How does a binder grip a surface where acidic and basic side chains lie among aliphatic and aromatic ones? Covering nonpolar groups is usually favorable, but burying a charge costs energy unless a partner replaces the lost water. The target here is a DUF2087 domain-containing protein from Halococcus, possibly just one domain of it, and the binder is a nanobody. All structures and binding effects come from calculation rather than experiment.

Target sequence: MPVSGQDWEEDGMKRNSIVGKISRFLENDHPKAHSISDIMVEFKEKNSDFPDREYIAVRVELLLNSGDIEARYLEDEDRFYYRSAED

Starting nanobody: QVQLQESGGGLVQPGGSLRLSCAASGRTFSTYLSSWFRQAPGKEREFVATAFWSGGITFYADSVQGRFTVSRDNAKNTVYLQMNSLKPEDTAVYYCAIGPLSSVTFREAYWGQGTQVTVSS

Modelled complex:
Amino acid sequence: MPVSGQDWEEDGMKRNSIVGKISRFLENDHPKAHSISDIMVEFKEKNSDFPDREYIAVRVELLLNSGDIEARYLEDEDRFYYRSAED
Amino acid sequence: QVQLQESGGGLVQPGGSLRLSCAASGRTFSTYLSSWFRQAPGKEREFVATAFWSGGITFYADSVQGRFTVSRDNAKNTVYLQMNSLKPEDTAVYYCAIGPLSSVTFREAYWGQGTQVTVSS
Repeated sequence: MPVSGQDWEEDGMKRNSIVGKISRFLENDHPKAHSISDIMVEFKEKNSDFPDREYIAVRVELLLNSGDIEARYLEDEDRFYYRSAED
Repeated sequence: QVQLQESGGGLVQPGGSLRLSCAASGRTFSTYLSSWFRQAPGKEREFVATAFWSGGITFYADSVQGRFTVSRDNAKNTVYLQMNSLKPEDTAVYYCAIGPLSSVTFREAYWGQGTQVTVSS
């Protein structure tokens, strides 16, 4: 179905891009928090082209910069976990 | 391979300030976290602060929030920890650690040798 040019650009970037897929996954699974490895598993199950760890991590940092997600260091896990930000 | 060298530690009175530096060599920072940990005698190593590579995003342990500031100078491949309002309980060896953003634990990060901070009257 056709959509407006602006809707396509904004919505398409969020829904179809890897950044958008990560954001939507974290929103849908809120309030659960996920490590980079958890996000990689989600992507690997849904894509034949497996994004590597660094590729996923860069997109997570973009979402942190935009304020769409939040992060916390968990001492018992010795790593950061991420979830959708509450707004 | 990355080599890390901390500096800037020393003896300071309560309420004082210190700025720690961690100079990295071997390669530039990329999507790595730049973190500070500390370990007091007889205690487990604890997380202090982290700076993410792009965007300047930072995180702090509750015990140092509002007193410590982590930052970095990418041109110098150096990360800093500004420590203000120091307390005796901040006494520890401070370690710089650089590792990926991924789920890999900081056990697999590159670590410096540590710099002693002593807060004492």

Numbering runs sequentially along each chain, without an antibody scheme. Each mutant is built on and compared with the template, the best design so far. The first template has no reliably modelled placement on the target.

## Mutant 1

What does Ser102Ala/Thr105Asp do in the binder's CDR3 loop? It is predicted to leave binding about the same. Removing a hydroxyl and adding a negative charge yields no reliable placement, so the template stays.

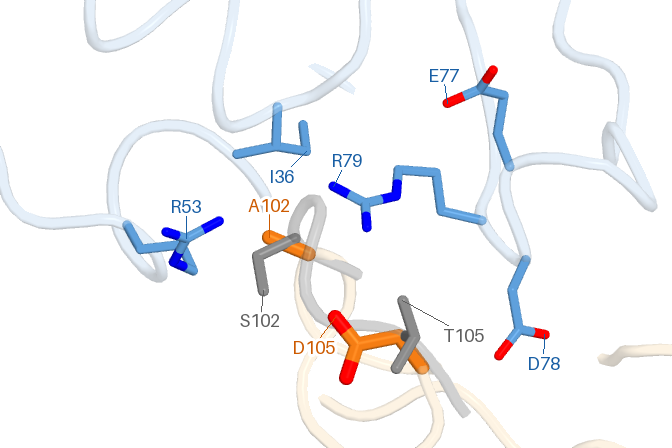
Ser102Ala/Thr105Asp with target Arg53, Asp78 and Arg79; close-ups show old side chains gray, new ones orange and target residues blue. These views use one predicted model apiece and draw its polar contacts as dashes; the text goes by what most predictions agree on, which may be fewer bonds.

## Mutant 2

How does Thr31Lys/Thr50Leu/Ile57Thr, spanning CDR1 and CDR2, fare? These swaps are predicted to diminish binding and are dropped. Neither design docks convincingly, so contacts cannot explain the loss.

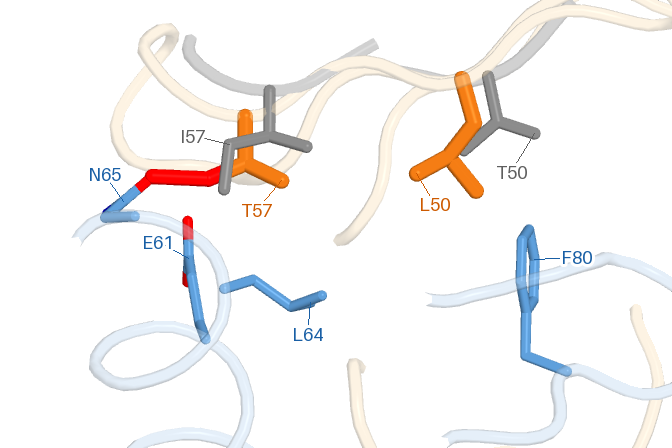
Ile57Thr/Thr50Leu with target Glu61, Leu64, Asn65 and Phe80.

## Mutant 3

What follows from the aromatic rings of Thr31His/Ser102Tyr? Predicted binding hardly changes. Despite larger side chains in CDR1 and CDR3, the placement remains uncertain, and the template stands.

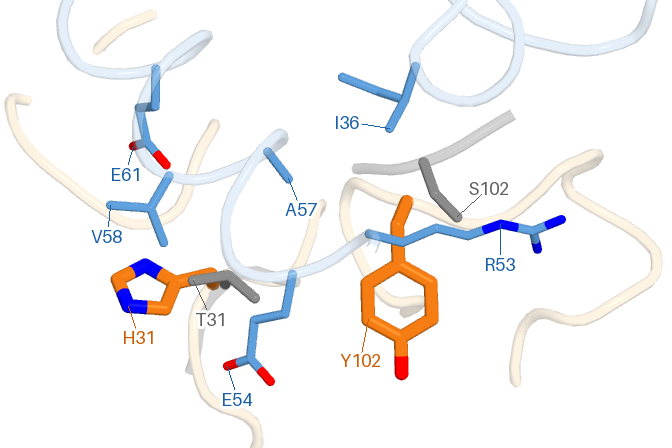
Ser102Tyr/Thr31His with target Arg53, Glu54 and Glu61.

## Mutant 4

What about Gly56Ala/Ile57Val/Leu101Val/Val104Ser, in CDR2 and CDR3? This set is predicted to boost binding and becomes the template. A defined interface appears: the backbones of binder Ala56 and Val57 hydrogen-bond to the target's helical Glu61, and Val57 rests against Glu61, Leu64 and Asn65. Binder Val101 meets target Arg53 and Glu54, while Ser104 grazes target Arg79. Smaller side chains may let the loops settle, but no swap can be credited alone.

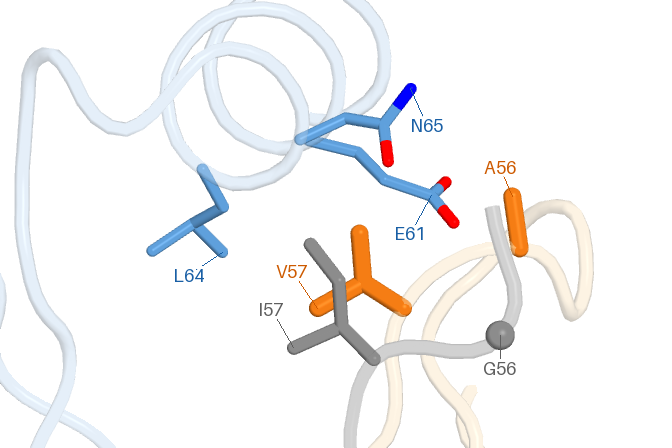
Ile57Val/Gly56Ala with target Glu61, Leu64 and Asn65.

## Mutant 5

Where does Thr50Val/Gly55Leu/Val101Ala lead? It is predicted to diminish binding sharply and is discarded. In the template, binder Thr50 lies against target Phe80, Gly55 brushes Glu61, and Val101 covers Arg53 and Glu54. The mutant has no dependable placement, perhaps because leucine crowds the CDR2 turn or alanine covers too little.

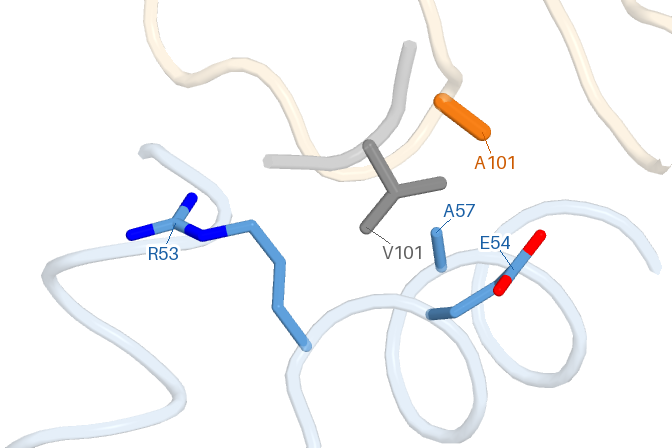
Val101Ala with target Arg53, Glu54 and Ala57.

## Mutant 6

How does Ala56Asp/Thr105His compare? The prediction is diminished binding, so the template stays. Binder Ala56 had offered a backbone hydrogen bond to target Glu61, and Thr105 had touched target Asp78; now the docking is uncertain. An aspartate beside Glu61 could repel it, though histidine may also contribute.

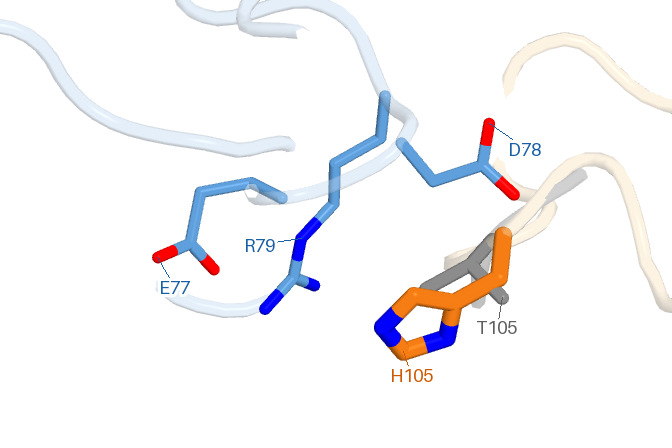
Thr105His with target Glu77, Asp78 and Arg79.

## Mutant 7

What is the effect of Trp53Met/Ser104Glu? The pair is predicted to boost binding and is carried forward. Where serine only skimmed target Arg79, binder Glu104 forms salt bridges with Arg53 and Arg79 and hydrogen-bonds to Ser35, Ser37 and the backbone of Ile36 and Ser37. Binder Met53 keeps the backbone bond to target Glu61 and picks up Val58, but gives up tryptophan's contacts with Ile36 and Val60. The well-partnered carboxylate probably drives the gain, although it is not tested alone.

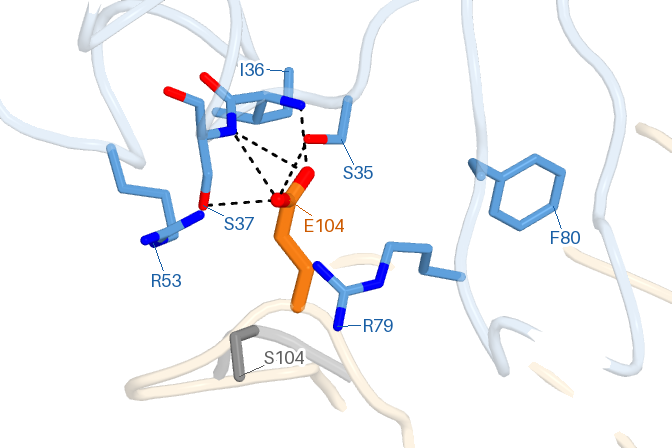
Ser104Glu with target Ser35, Ile36, Ser37, Arg53 and Arg79.

## Mutant 8

What happens with Tyr32Asp/Phe52Ile/Ser54His/Val57Phe? Modelled binding is greatly diminished, and the swaps are dropped. Binder Tyr32 had lain against target Glu54, Phe52 against Glu61, Leu64, Phe80 and Tyr82, and Val57 against the neighboring helix, while Ser54 hydrogen-bonded to Glu61. No credible placement survives, and the blame cannot be divided.

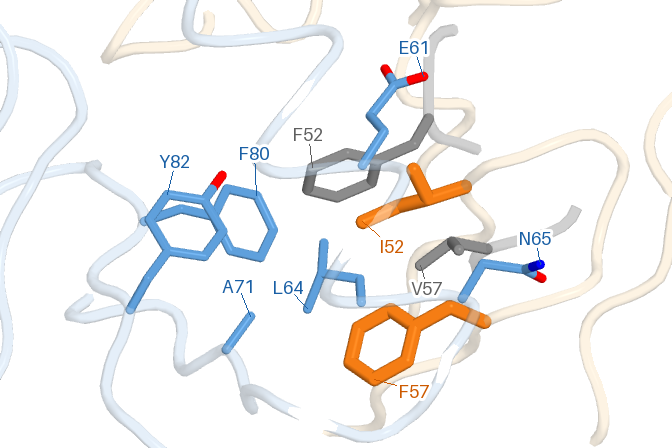
Phe52Ile/Val57Phe with target Glu61, Leu64, Phe80 and Tyr82.

## Mutant 9

And Ser34Ala/Met53Trp/Gly99Leu? This combination is predicted to boost binding and becomes the template, retaining Glu104. The restored binder Trp53 spreads across target Ile36, Ala57, Val60, Glu61 and Tyr82, suggesting that a broad ring suits this largely nonpolar patch better than methionine. Binder Thr31 gains a hydrogen bond to target Glu54, and Ala56 and Val57 regain backbone bonds to Glu61. Binder positions 34 and 99 make no lasting target contact before or after, but could help by shaping the loops.

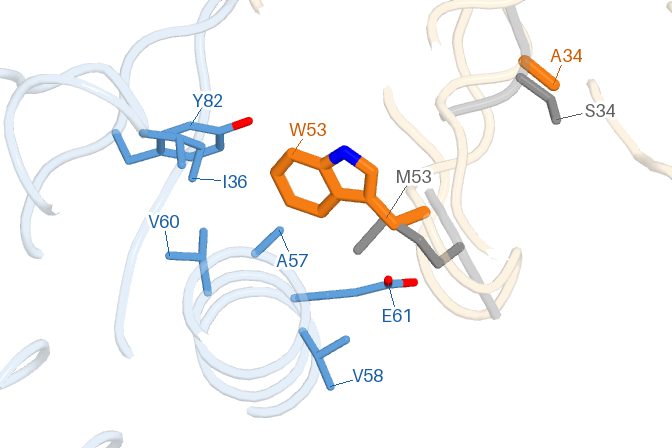
Met53Trp/Ser34Ala with target Ile36, Ala57, Val60, Glu61 and Tyr82.

## Mutant 10

What comes of Ser54Lys/Ala56Asn/Ser103Gln/Arg107His? It is predicted to diminish binding severely and is set aside. Binder Ser54 and Ala56 had hydrogen-bonded to target Glu61, Ser103 had brushed Arg53, and Arg107 had paired with Asp78. The mutant cannot be placed reliably. Lysine might seem a natural partner for Glu61, but a compact serine may fit this turn better.

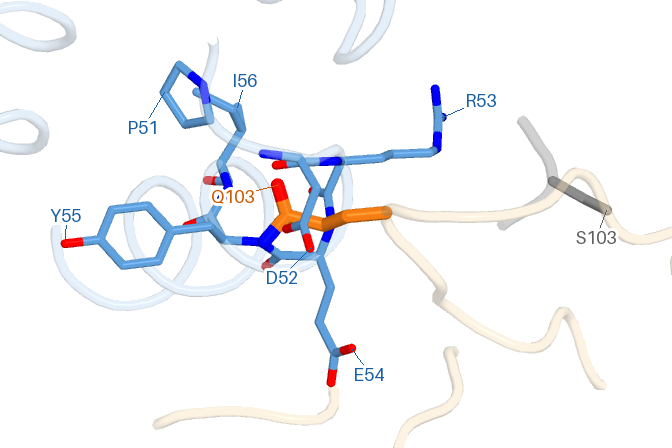
Ser103Gln, laid onto the template's pose, with target Asp52, Arg53 and Glu54.

## Mutant 11

How does Thr31Arg/Val57Ser/Val101Leu/Glu104Leu perform? Binding is predicted to diminish, leaving the template in place. Binder Arg31 trades threonine's hydrogen bond for a salt bridge with target Glu54, and Leu101 reaches Ala57. However, binder Ser57 gives up valine's nonpolar contacts while bonding to the backbone of target Asn65, and Leu104 loses glutamate's salt bridges and hydrogen bonds. Those losses seem to outweigh the gains.

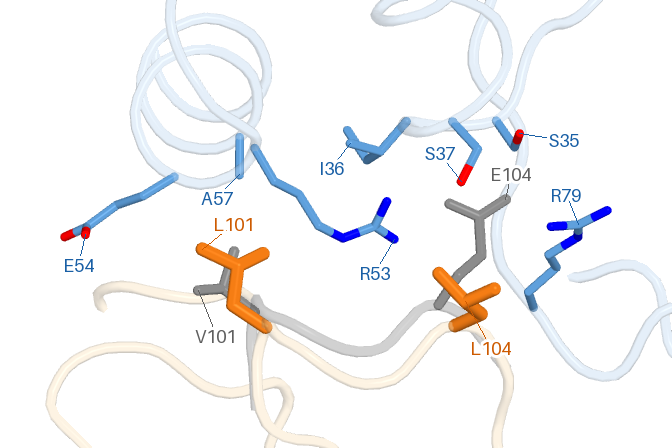
Glu104Leu/Val101Leu with target Ser37, Arg53, Ala57 and Arg79.

## Mutant 12

What does Trp53Lys/Ser54Asn/Glu104Trp bring? The model predicts much diminished binding, and the swaps are rejected. A charge replaces the binder ring that covered target Ile36 and Val60, Ser54's hydroxyl beside Glu61 disappears, and a bulky ring replaces the acid between Arg53 and Arg79. Any of these could explain why the docking becomes unreliable.

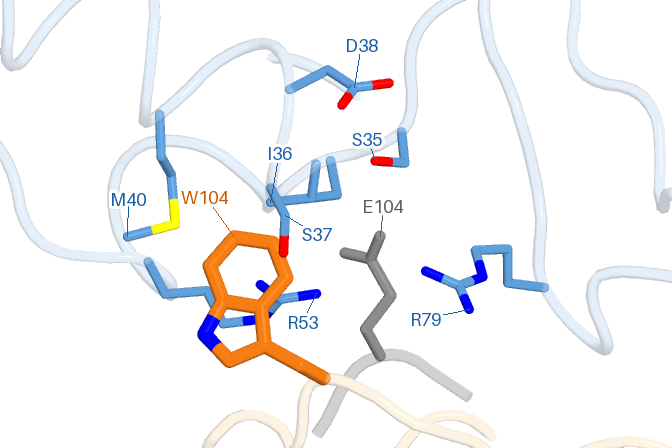
Glu104Trp, laid onto the template's pose, with target Ser35, Ser37, Arg53 and Arg79.

## Mutant 13

How about Leu33Thr/Ser102Phe/Ser103Ala? This mutant is predicted to diminish binding and is not kept. Binder Thr33 loses leucine's contact with target Phe80, and Phe102, like serine, only grazes the target. Binder Ala103 gains a backbone hydrogen bond to target Arg53, but Phe47 loses its own to Glu75. Reduced cover over Phe80 is a plausible cause.

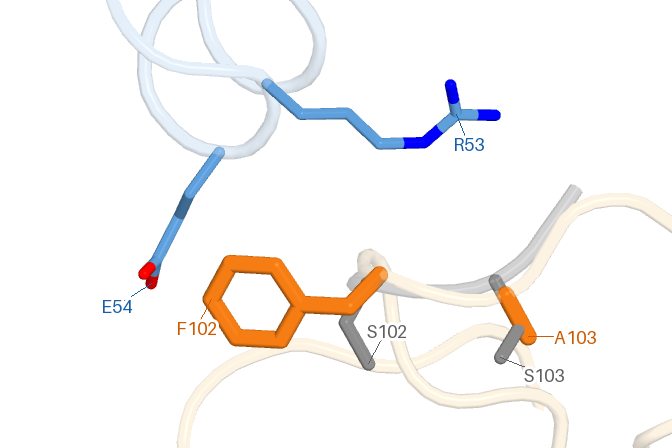
Ser102Phe/Ser103Ala with target Arg53 and Glu54.

## Mutant 14

What results from Phe52Ile/Ser103Thr? The pair is predicted to diminish binding steeply, so the template stays. Binder Ile52 keeps only target Leu64, losing Glu61, Phe80 and Tyr82, and the adjacent Trp53 loses its contact with Val60 and its backbone bond to Glu61. Binder Thr103 adds a backbone bond to target Arg53. Isoleucine, though hydrophobic, probably lacks the ring's reach and flat shape.

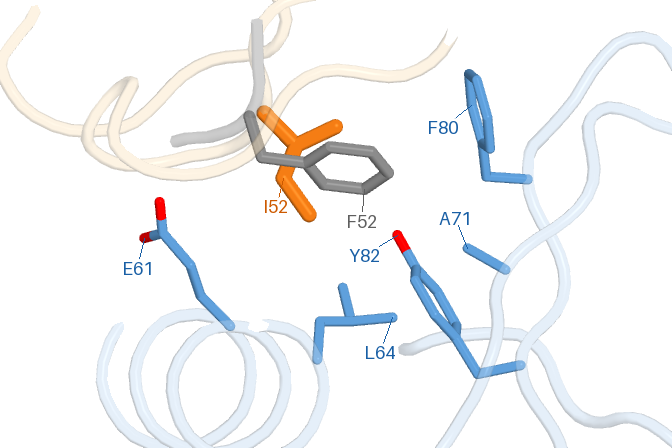
Phe52Ile with target Glu61, Leu64, Phe80 and Tyr82.

## Mutant 15

Where does Phe52Leu/Ser103Pro/Glu104Lys leave the design? Predicted binding is heavily diminished, with no trustworthy placement, and the swaps are dropped. The binder again loses its ring beside target Phe80 and Tyr82, proline constrains CDR3 near Arg53, and lysine reverses the charge that paired with Arg53 and Arg79. Repulsion is likely, but its share is unknown.

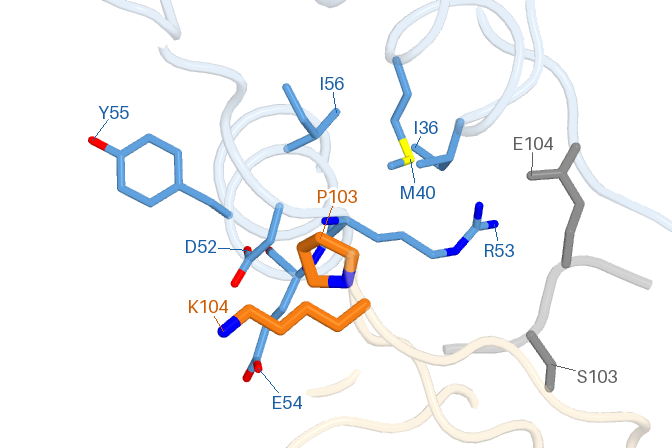
Glu104Lys/Ser103Pro, laid onto the template's pose, with target Ile36, Arg53 and Glu54.

## Mutant 16

What does Ala56Thr/Val101Leu/Glu104Leu do? It is predicted to diminish binding and is not adopted. Binder Thr56 loses the backbone bond to target Glu61, while Leu101 extends to Ala57. Binder Leu104 only skims target Ser37, Arg53 and Arg79. As in mutant 11, extra nonpolar contact apparently cannot replace the lost polar bonds.

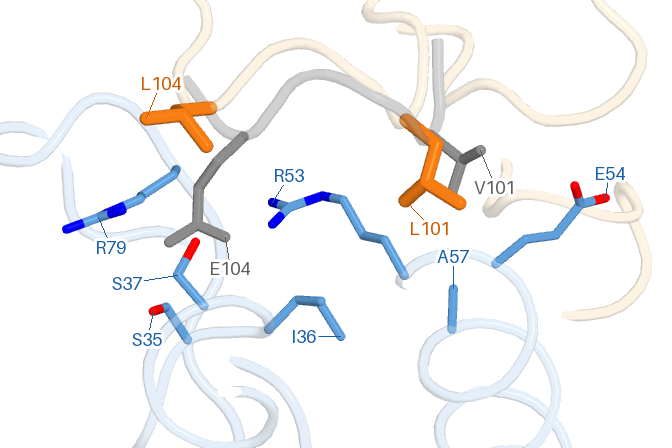
Glu104Leu/Val101Leu with target Ser35, Ser37, Arg53, Ala57 and Arg79.

Mutant 9 is the best design overall, with a confidently modelled interface and a large predicted boost in binding over the start. It carries Ser34Ala/Gly56Ala/Ile57Val/Gly99Leu/Leu101Val/Val104Glu.

Final nanobody: QVQLQESGGGLVQPGGSLRLSCAASGRTFSTYLASWFRQAPGKEREFVATAFWSGAVTFYADSVQGRFTVSRDNAKNTVYLQMNSLKPEDTAVYYCAILPVSSETFREAYWGQGTQVTVSS

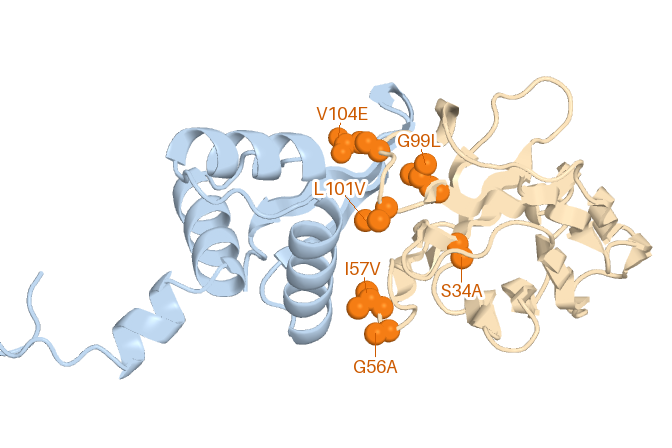
The final complex, with the target pale blue, the binder pale orange and side chains that differ from the start as orange spheres.

So what does this target want? The predictions favor aromatic rings at binder positions 52 and 53, covering the patch around target Ile36, Val60, Leu64, Phe80 and Tyr82. They favor glutamate at binder 104, between target Arg53 and Arg79 and hydrogen-bonded to Ser35 and Ser37. Compact binder residues, Ser54, Ala56 and Val57, appear to suit the turn whose backbone holds target Glu61.

Around these, binder Leu33, Phe47, Thr50, Phe59 and Phe106 surround target Phe80, Thr31 and Val101 meet Glu54, and Arg45 and Arg107 pair with Asp78.

The predictions disfavor aliphatic replacements at binder 52, nonpolar or positive side chains at 104, and bulk or charge along 54 to 57. Because every mutant combines swaps, these preferences remain inferences.